Q: How does a small protein grip a site where a strand's backbone needs hydrogen-bond partners, and greasy side chains lie among charged ones? My target is a NIF system FeS cluster assembly NifU N-terminal domain-containing protein from unclassified Candidatus Rokubacteria.

Target sequence: MMREPDGVGEGEYPECMDLARVYLRVRRGRVVEARFQSYGCGPTIATSSAGTELITGAPLEELVELSSARVERAVGGLPEDRAHAAEVVSAAIRAAARDALGRMGRT

Starting minibinder, 89 residues: GRSIFDEMSEDYDEDAARAMLEALRNGEKAYAAFEGDGRYSFVADDDDTNLVHVVVVRVLDDGTPEILAHAPFDAADYSAEEVFELLQQ

A: Every structure and binding outcome here comes from computation, not measurement. The binder's first strand pairs with the target's: binder Ala30, Ala32 and Phe34 form backbone hydrogen bonds with target Gly40, Ser38 and Phe36. Each step edits the binder's baseline, meaning the best design so far.

Q: My colleague thinks p.Lys29Arg with p.Val59Arg binds more poorly than the start. Is that true?

A: No, it is predicted to bind more strongly. In a binder loop, Arg29 keeps lysine's salt bridge to target Asp18 and hydrogen bond to the target's Cys16 backbone, and adds a hydrogen bond to target Tyr39. On the binder's third strand, Arg59 forms a salt bridge with target Glu53, where valine has no lasting contact. Either edit could explain the gain, and both enter the baseline.

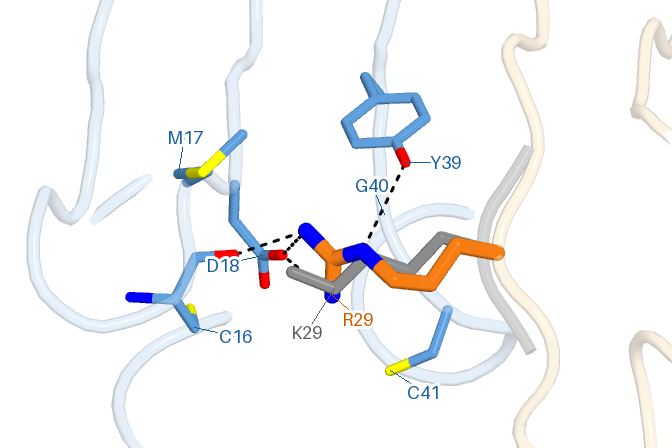
The p.Lys29Arg edit beside target Cys16, Asp18 and Tyr39, with the old side chain gray, the new one orange and target residues blue. Throughout, dashed lines are the polar contacts of just the one model drawn; the description keeps to bonds found in a majority of the models.

Q: Would you expect p.Phe34Asp to destabilise the complex?

A: No, the complex is predicted to be stabilised, so the edit is kept. Like phenylalanine, this first-strand aspartate rests against target Arg35 and Phe36 and preserves the backbone pairing. Binder Tyr40 loses its hydrogen bond to target Ser49. A negative charge may suit the nearby arginine, but no salt bridge appears, and the contacts don't explain the gain.

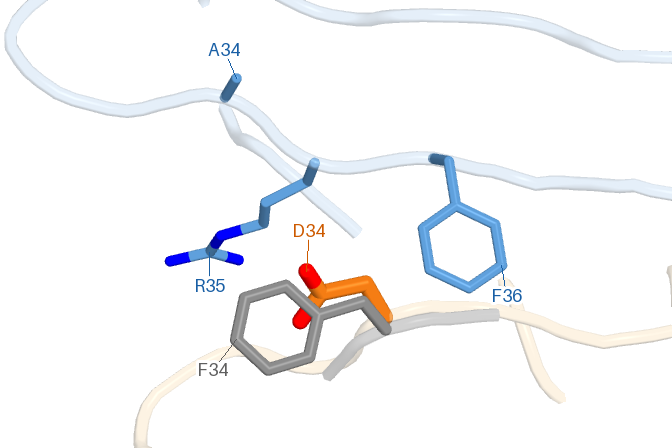
The p.Phe34Asp edit beside target Arg35 and Phe36.

Q: Does it bind better with p.Arg25Asp, p.Ala30Tyr, p.Glu35Leu and p.Gln88Arg?

A: No, predicted binding is far worse. On the binder's third helix, Arg88 loses glutamine's hydrogen bond to target Gln37 and approaches target Arg21, which may repel it. Binder Tyr30 keeps its backbone bond but adds bulk against target Ile45. Binder positions 25 and 35 make little or no contact either way. No single edit can be blamed.

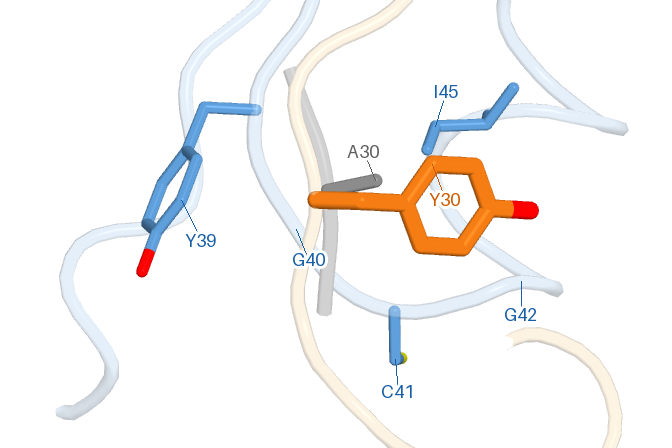
The p.Ala30Tyr edit beside target Gly40 and Ile45.

Q: Would p.Ala32Ile, p.Glu35Tyr, p.Tyr40Trp and p.Phe84Leu make a stronger or weaker binder?

A: Much weaker, by prediction. In the baseline, binder Ala32, Tyr40 and Phe84 lie against target Ile45, Phe36 and Gln37 respectively. The variant cannot be placed reliably on the target, so its contacts are unknown. Crowding by the enlarged side chains is one possibility.

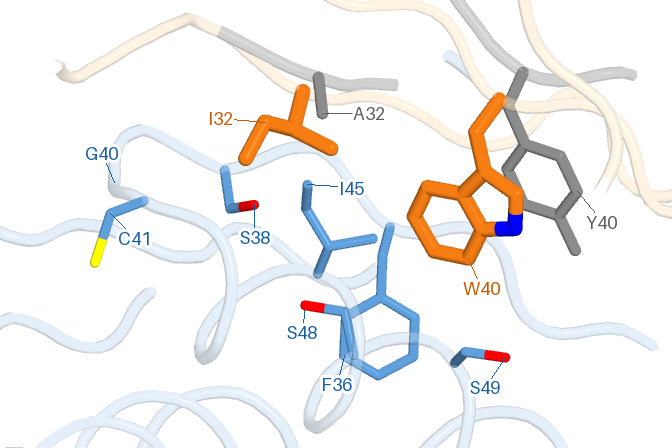
The p.Ala32Ile and p.Tyr40Trp edits near target Phe36, Ser38 and Ile45.

Q: Does p.Ala32Lys alone weaken binding, as my colleague suspects?

A: Yes, the predicted loss is large, and again no dependable arrangement emerges. Binder Ala32 sits amid the paired strand, its backbone bonded to target Ser38 and its methyl group against target Ile45. I infer that there is little room here, which would also fit the isoleucine variant.

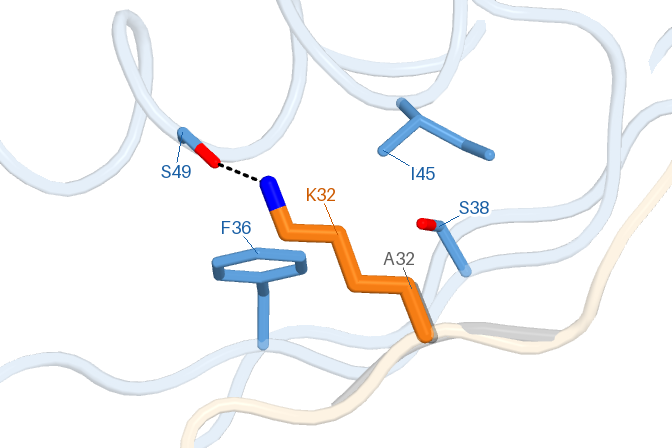
The p.Ala32Lys edit near target Ser38 and Ile45.

Q: Would p.Leu24Met with p.Phe84Tyr destabilise the complex?

A: Yes, the modelled complex is less stable. Leu24, on the binder's second helix, nestles against target Cys41, Gly42 and Ile45, whereas methionine only grazes the last two. On the third helix, tyrosine likewise loosens phenylalanine's contact with target Gln37. Poorer packing at either place could be responsible.

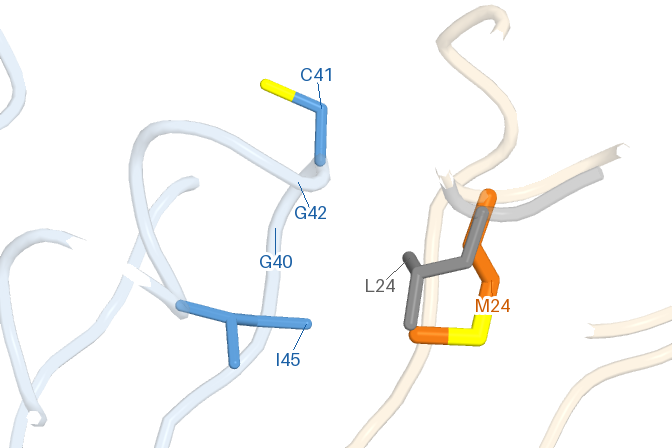
The p.Leu24Met edit near target Cys41, Gly42 and Ile45.

Q: Is binding better with p.Leu24Phe?

A: No, it is computed to be far worse. Phenylalanine meets the same target residues as leucine, so the contacts offer no explanation. Perhaps a broad, rigid ring fits this spot less well than an aliphatic chain.

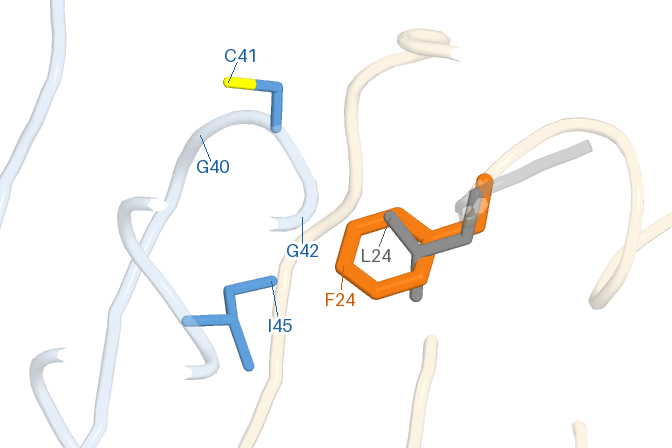
The p.Leu24Phe edit beside target Cys41, Gly42 and Ile45.

Q: Would you call the p.Glu28Ile variant stronger or weaker?

A: Neither; predicted binding is comparable, and the baseline stays. Both residues in this binder loop merely skim target Gly40, Cys41 and Gly42, so the charge seems to matter little. Binder Arg29 gains a hydrogen bond to the target's Met17 backbone, without evident benefit.

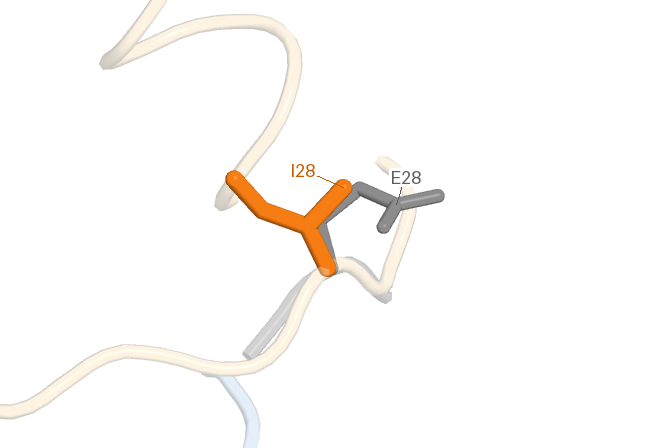
The p.Glu28Ile edit, with no target residue close enough to draw.

Q: My colleague expects poorer binding from p.Leu24Glu, p.Glu28Leu, p.Ala30Val and p.Phe42Leu together. Do you agree?

A: Yes, the prediction is far poorer. Binder Glu24 trades leucine's packing for a hydrogen bond to the target's Gly42 backbone, and second-strand Leu42 hardly reaches target Ile45, which phenylalanine contacts. Binder Val30 keeps the strand pairing, and Leu28 stays peripheral. Hydrogen bonds appear elsewhere, but binder Arg59 loses its salt bridge. Reduced nonpolar cover for target Ile45 is a plausible contributor.

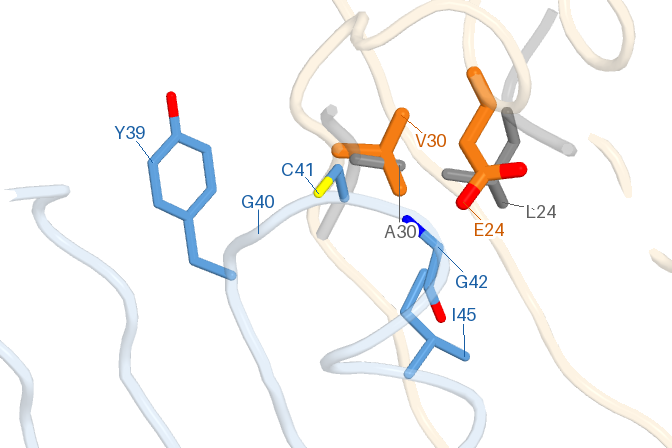
The p.Ala30Val and p.Leu24Glu edits near target Gly40, Gly42 and Ile45.

Q: Should I expect p.Arg29Asp, p.Asp34Glu, p.Glu35Gln and p.Gln88Glu to destabilise the complex?

A: Yes, severely, in the prediction. Binder Asp29 loses arginine's salt bridge to target Asp18 and hydrogen bonds to target Cys16 and Tyr39, bonding instead to the target's Cys41 backbone. Binder Glu34 no longer rests on target Arg35, Gln35 stays marginal, and Glu88 still bonds to target Gln37. I suspect the charge reversal, though it isn't isolated.

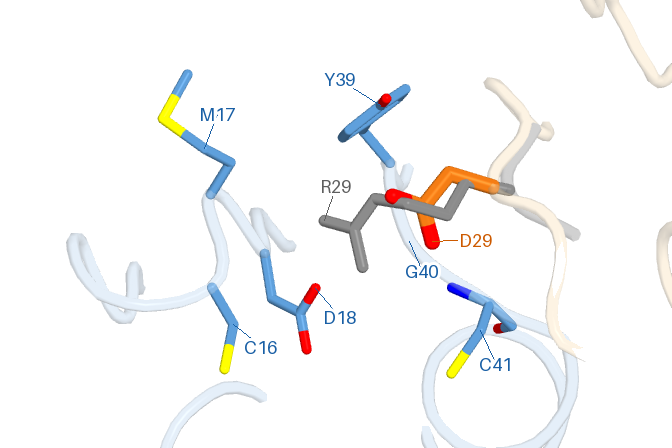
The p.Arg29Asp edit near target Asp18, Tyr39 and Cys41.

Q: Do p.Asp11Asn, p.Leu24Ile, p.Arg29Lys and p.Tyr31Trp improve binding?

A: No, it is predicted to be about the same, so the baseline stands. Binder Lys29 keeps the salt bridge but loses the hydrogen bond to target Tyr39. First-strand Trp31 lies against that same residue, as tyrosine does. Binder Ile24 makes lighter contact than leucine, and position 11 stays off the interface. These edits may be neutral or may offset one another.

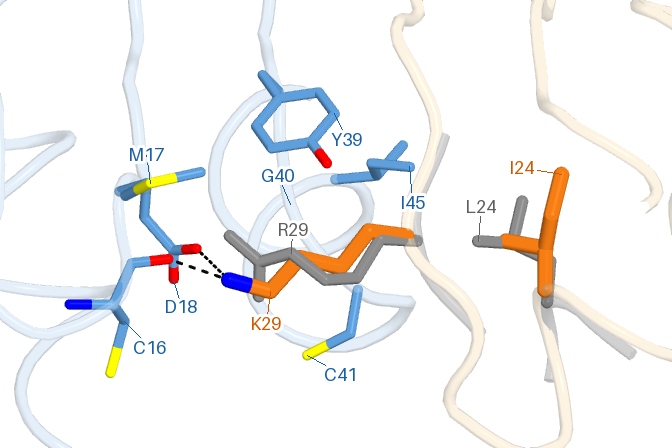
The p.Arg29Lys and p.Leu24Ile edits near target Asp18, Tyr39 and Ile45.

Q: Is my colleague justified in thinking that p.Arg29Glu, p.Ala30Tyr, p.Glu35Leu and p.Leu51Lys weaken binding?

A: Yes, computed binding is much weaker. Binder Glu29 puts a negative charge near target Asp18, replacing a salt bridge with likely repulsion. Binder Tyr30 presses against target Gly42 and Ile45, while binder Phe42 loses its contact there, possibly through crowding. Binder positions 35 and 51 still make little or no contact.

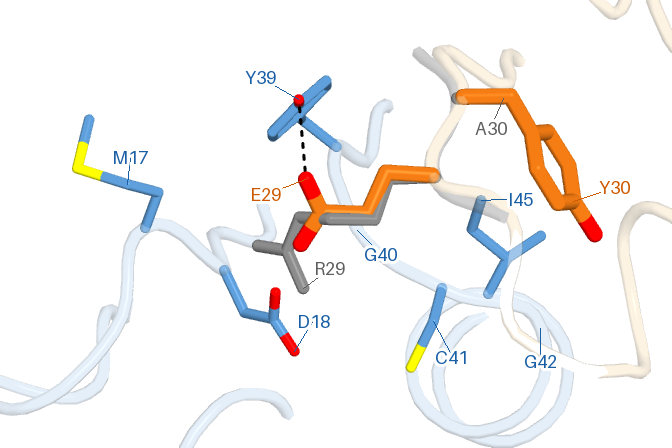
The p.Arg29Glu and p.Ala30Tyr edits near target Asp18, Gly42 and Ile45.

Q: Would the complex be destabilised by p.Tyr31Arg with p.Ala33Glu?

A: Yes, that is the prediction. Both lie on the binder's first strand. Glu33 hydrogen-bonds to target Gln37 and the target's Met1 backbone, where alanine makes scant contact, and Arg31 still leans on target Tyr39. The contacts don't explain the loss, although giving up an aromatic ring or stripping water from a charge could be costly.

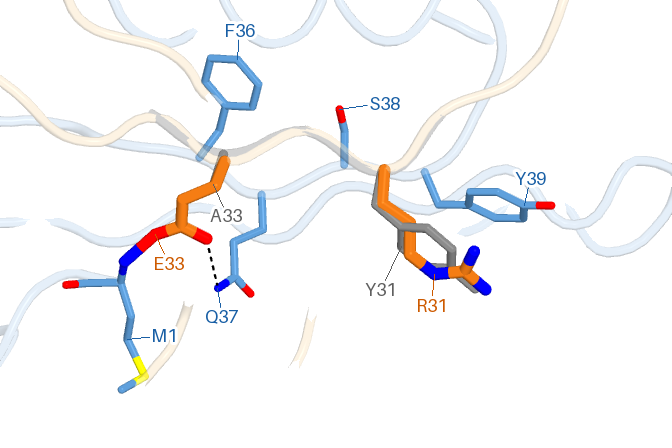
The p.Ala33Glu and p.Tyr31Arg edits near target Met1, Gln37 and Tyr39.

Q: Does the binder hold the target better with p.Glu28Asp?

A: No, about the same in the model, and the edit is not kept. The shorter acid stays at the fringe of the interface. As with isoleucine here, binder Arg29 gains a bond to the target's Met17 backbone to no apparent effect.

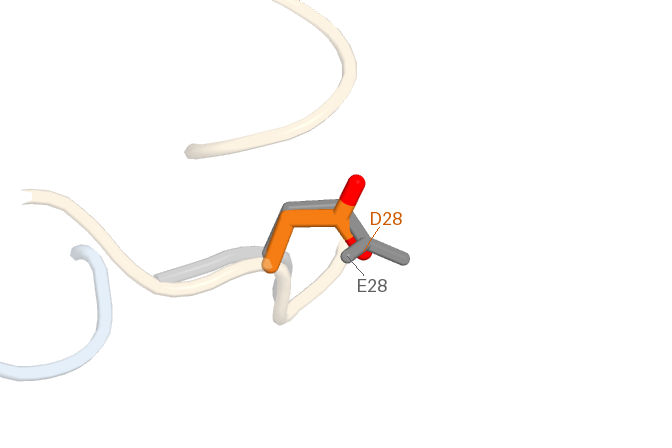
The p.Glu28Asp edit, with no target residue near enough to show.

Q: With p.Asp6Glu, p.Tyr12Lys, p.Leu24Ile and p.Tyr31Trp, is the binder stronger or weaker?

A: Stronger, by prediction, and all four join the baseline. Binder Trp31 keeps tyrosine's contact with target Tyr39, and its larger ring also reaches target Leu19, which may help. Binder Ile24 touches the target more lightly than leucine, Phe42 leaves target Ile45, and Arg59 loses a hydrogen bond to target Ser49. Binder positions 6 and 12, in the first helix and a loop, have no lasting contact before or after. The earlier variant containing Ile24 and Trp31 only ties, so the accompanying edits seem to matter.

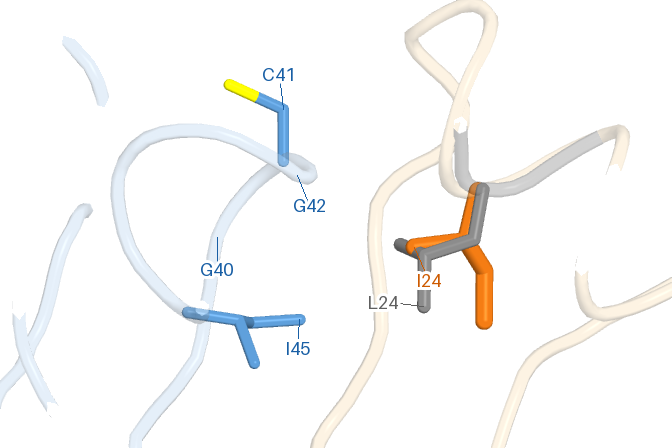
The p.Leu24Ile edit near target Gly42 and Ile45.

Q: My colleague thinks p.Arg29Leu with p.Gly36Ser binds more poorly than this baseline. What is your opinion?

A: The prediction agrees with your colleague. Binder Leu29 still lies against target Tyr39 and Gly40, but cannot make arginine's polar links to target Asp18 and Cys16. First-strand Ser36, like glycine, only brushes target Arg35. Contacts gained elsewhere apparently don't compensate, and the lost charge is the likelier cause.

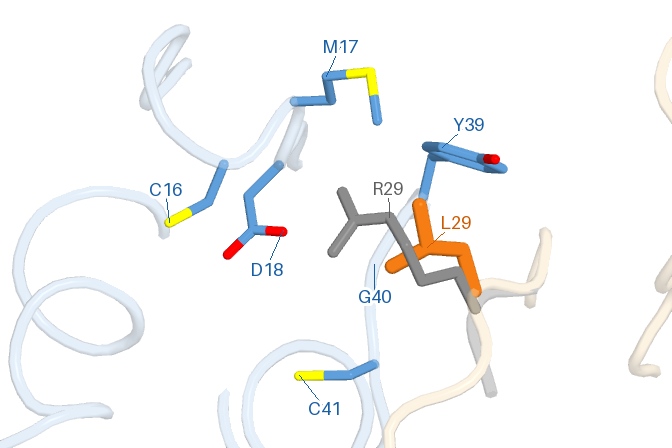
The p.Arg29Leu edit near target Cys16, Asp18 and Tyr39.

Q: Which design is best overall?

A: The one carrying p.Asp6Glu, p.Tyr12Lys, p.Leu24Ile, p.Lys29Arg, p.Tyr31Trp, p.Phe34Asp and p.Val59Arg. It is predicted to bind far better than the start, with a confidently modelled interface.

Final sequence: GRSIFEEMSEDKDEDAARAMLEAIRNGERAWAADEGDGRYSFVADDDDTNLVHVVVVRRLDDGTPEILAHAPFDAADYSAEEVFELLQQ

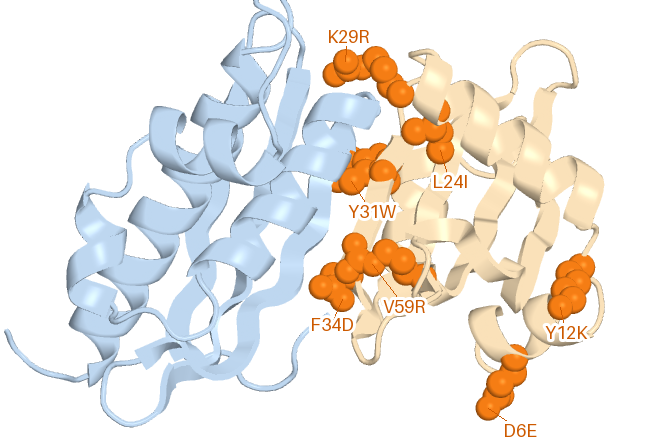
The final complex, with the target pale blue, the binder pale orange and side chains that differ from the start as orange spheres.

Q: What does this target want from a binder?

A: The predictions favor backbone pairing through binder positions 30, 32 and 34, with small alanines at the first two and aspartate at the third. They favor positive side chains at 29 and 59, facing target Asp18 and Glu53, an aromatic ring at 31 against target Tyr39, and leucine or isoleucine at 24. The best design also keeps binder Tyr40 against target Phe36, and binder Phe84 and Gln88 against target Gln37. Position 28 seems tolerant.

They argue most directly against lysine at 32 and phenylalanine at 24. With less certainty, because those edits come in groups, they also disfavor bulk at 30, arginine at 88 and any loss of positive charge at 29.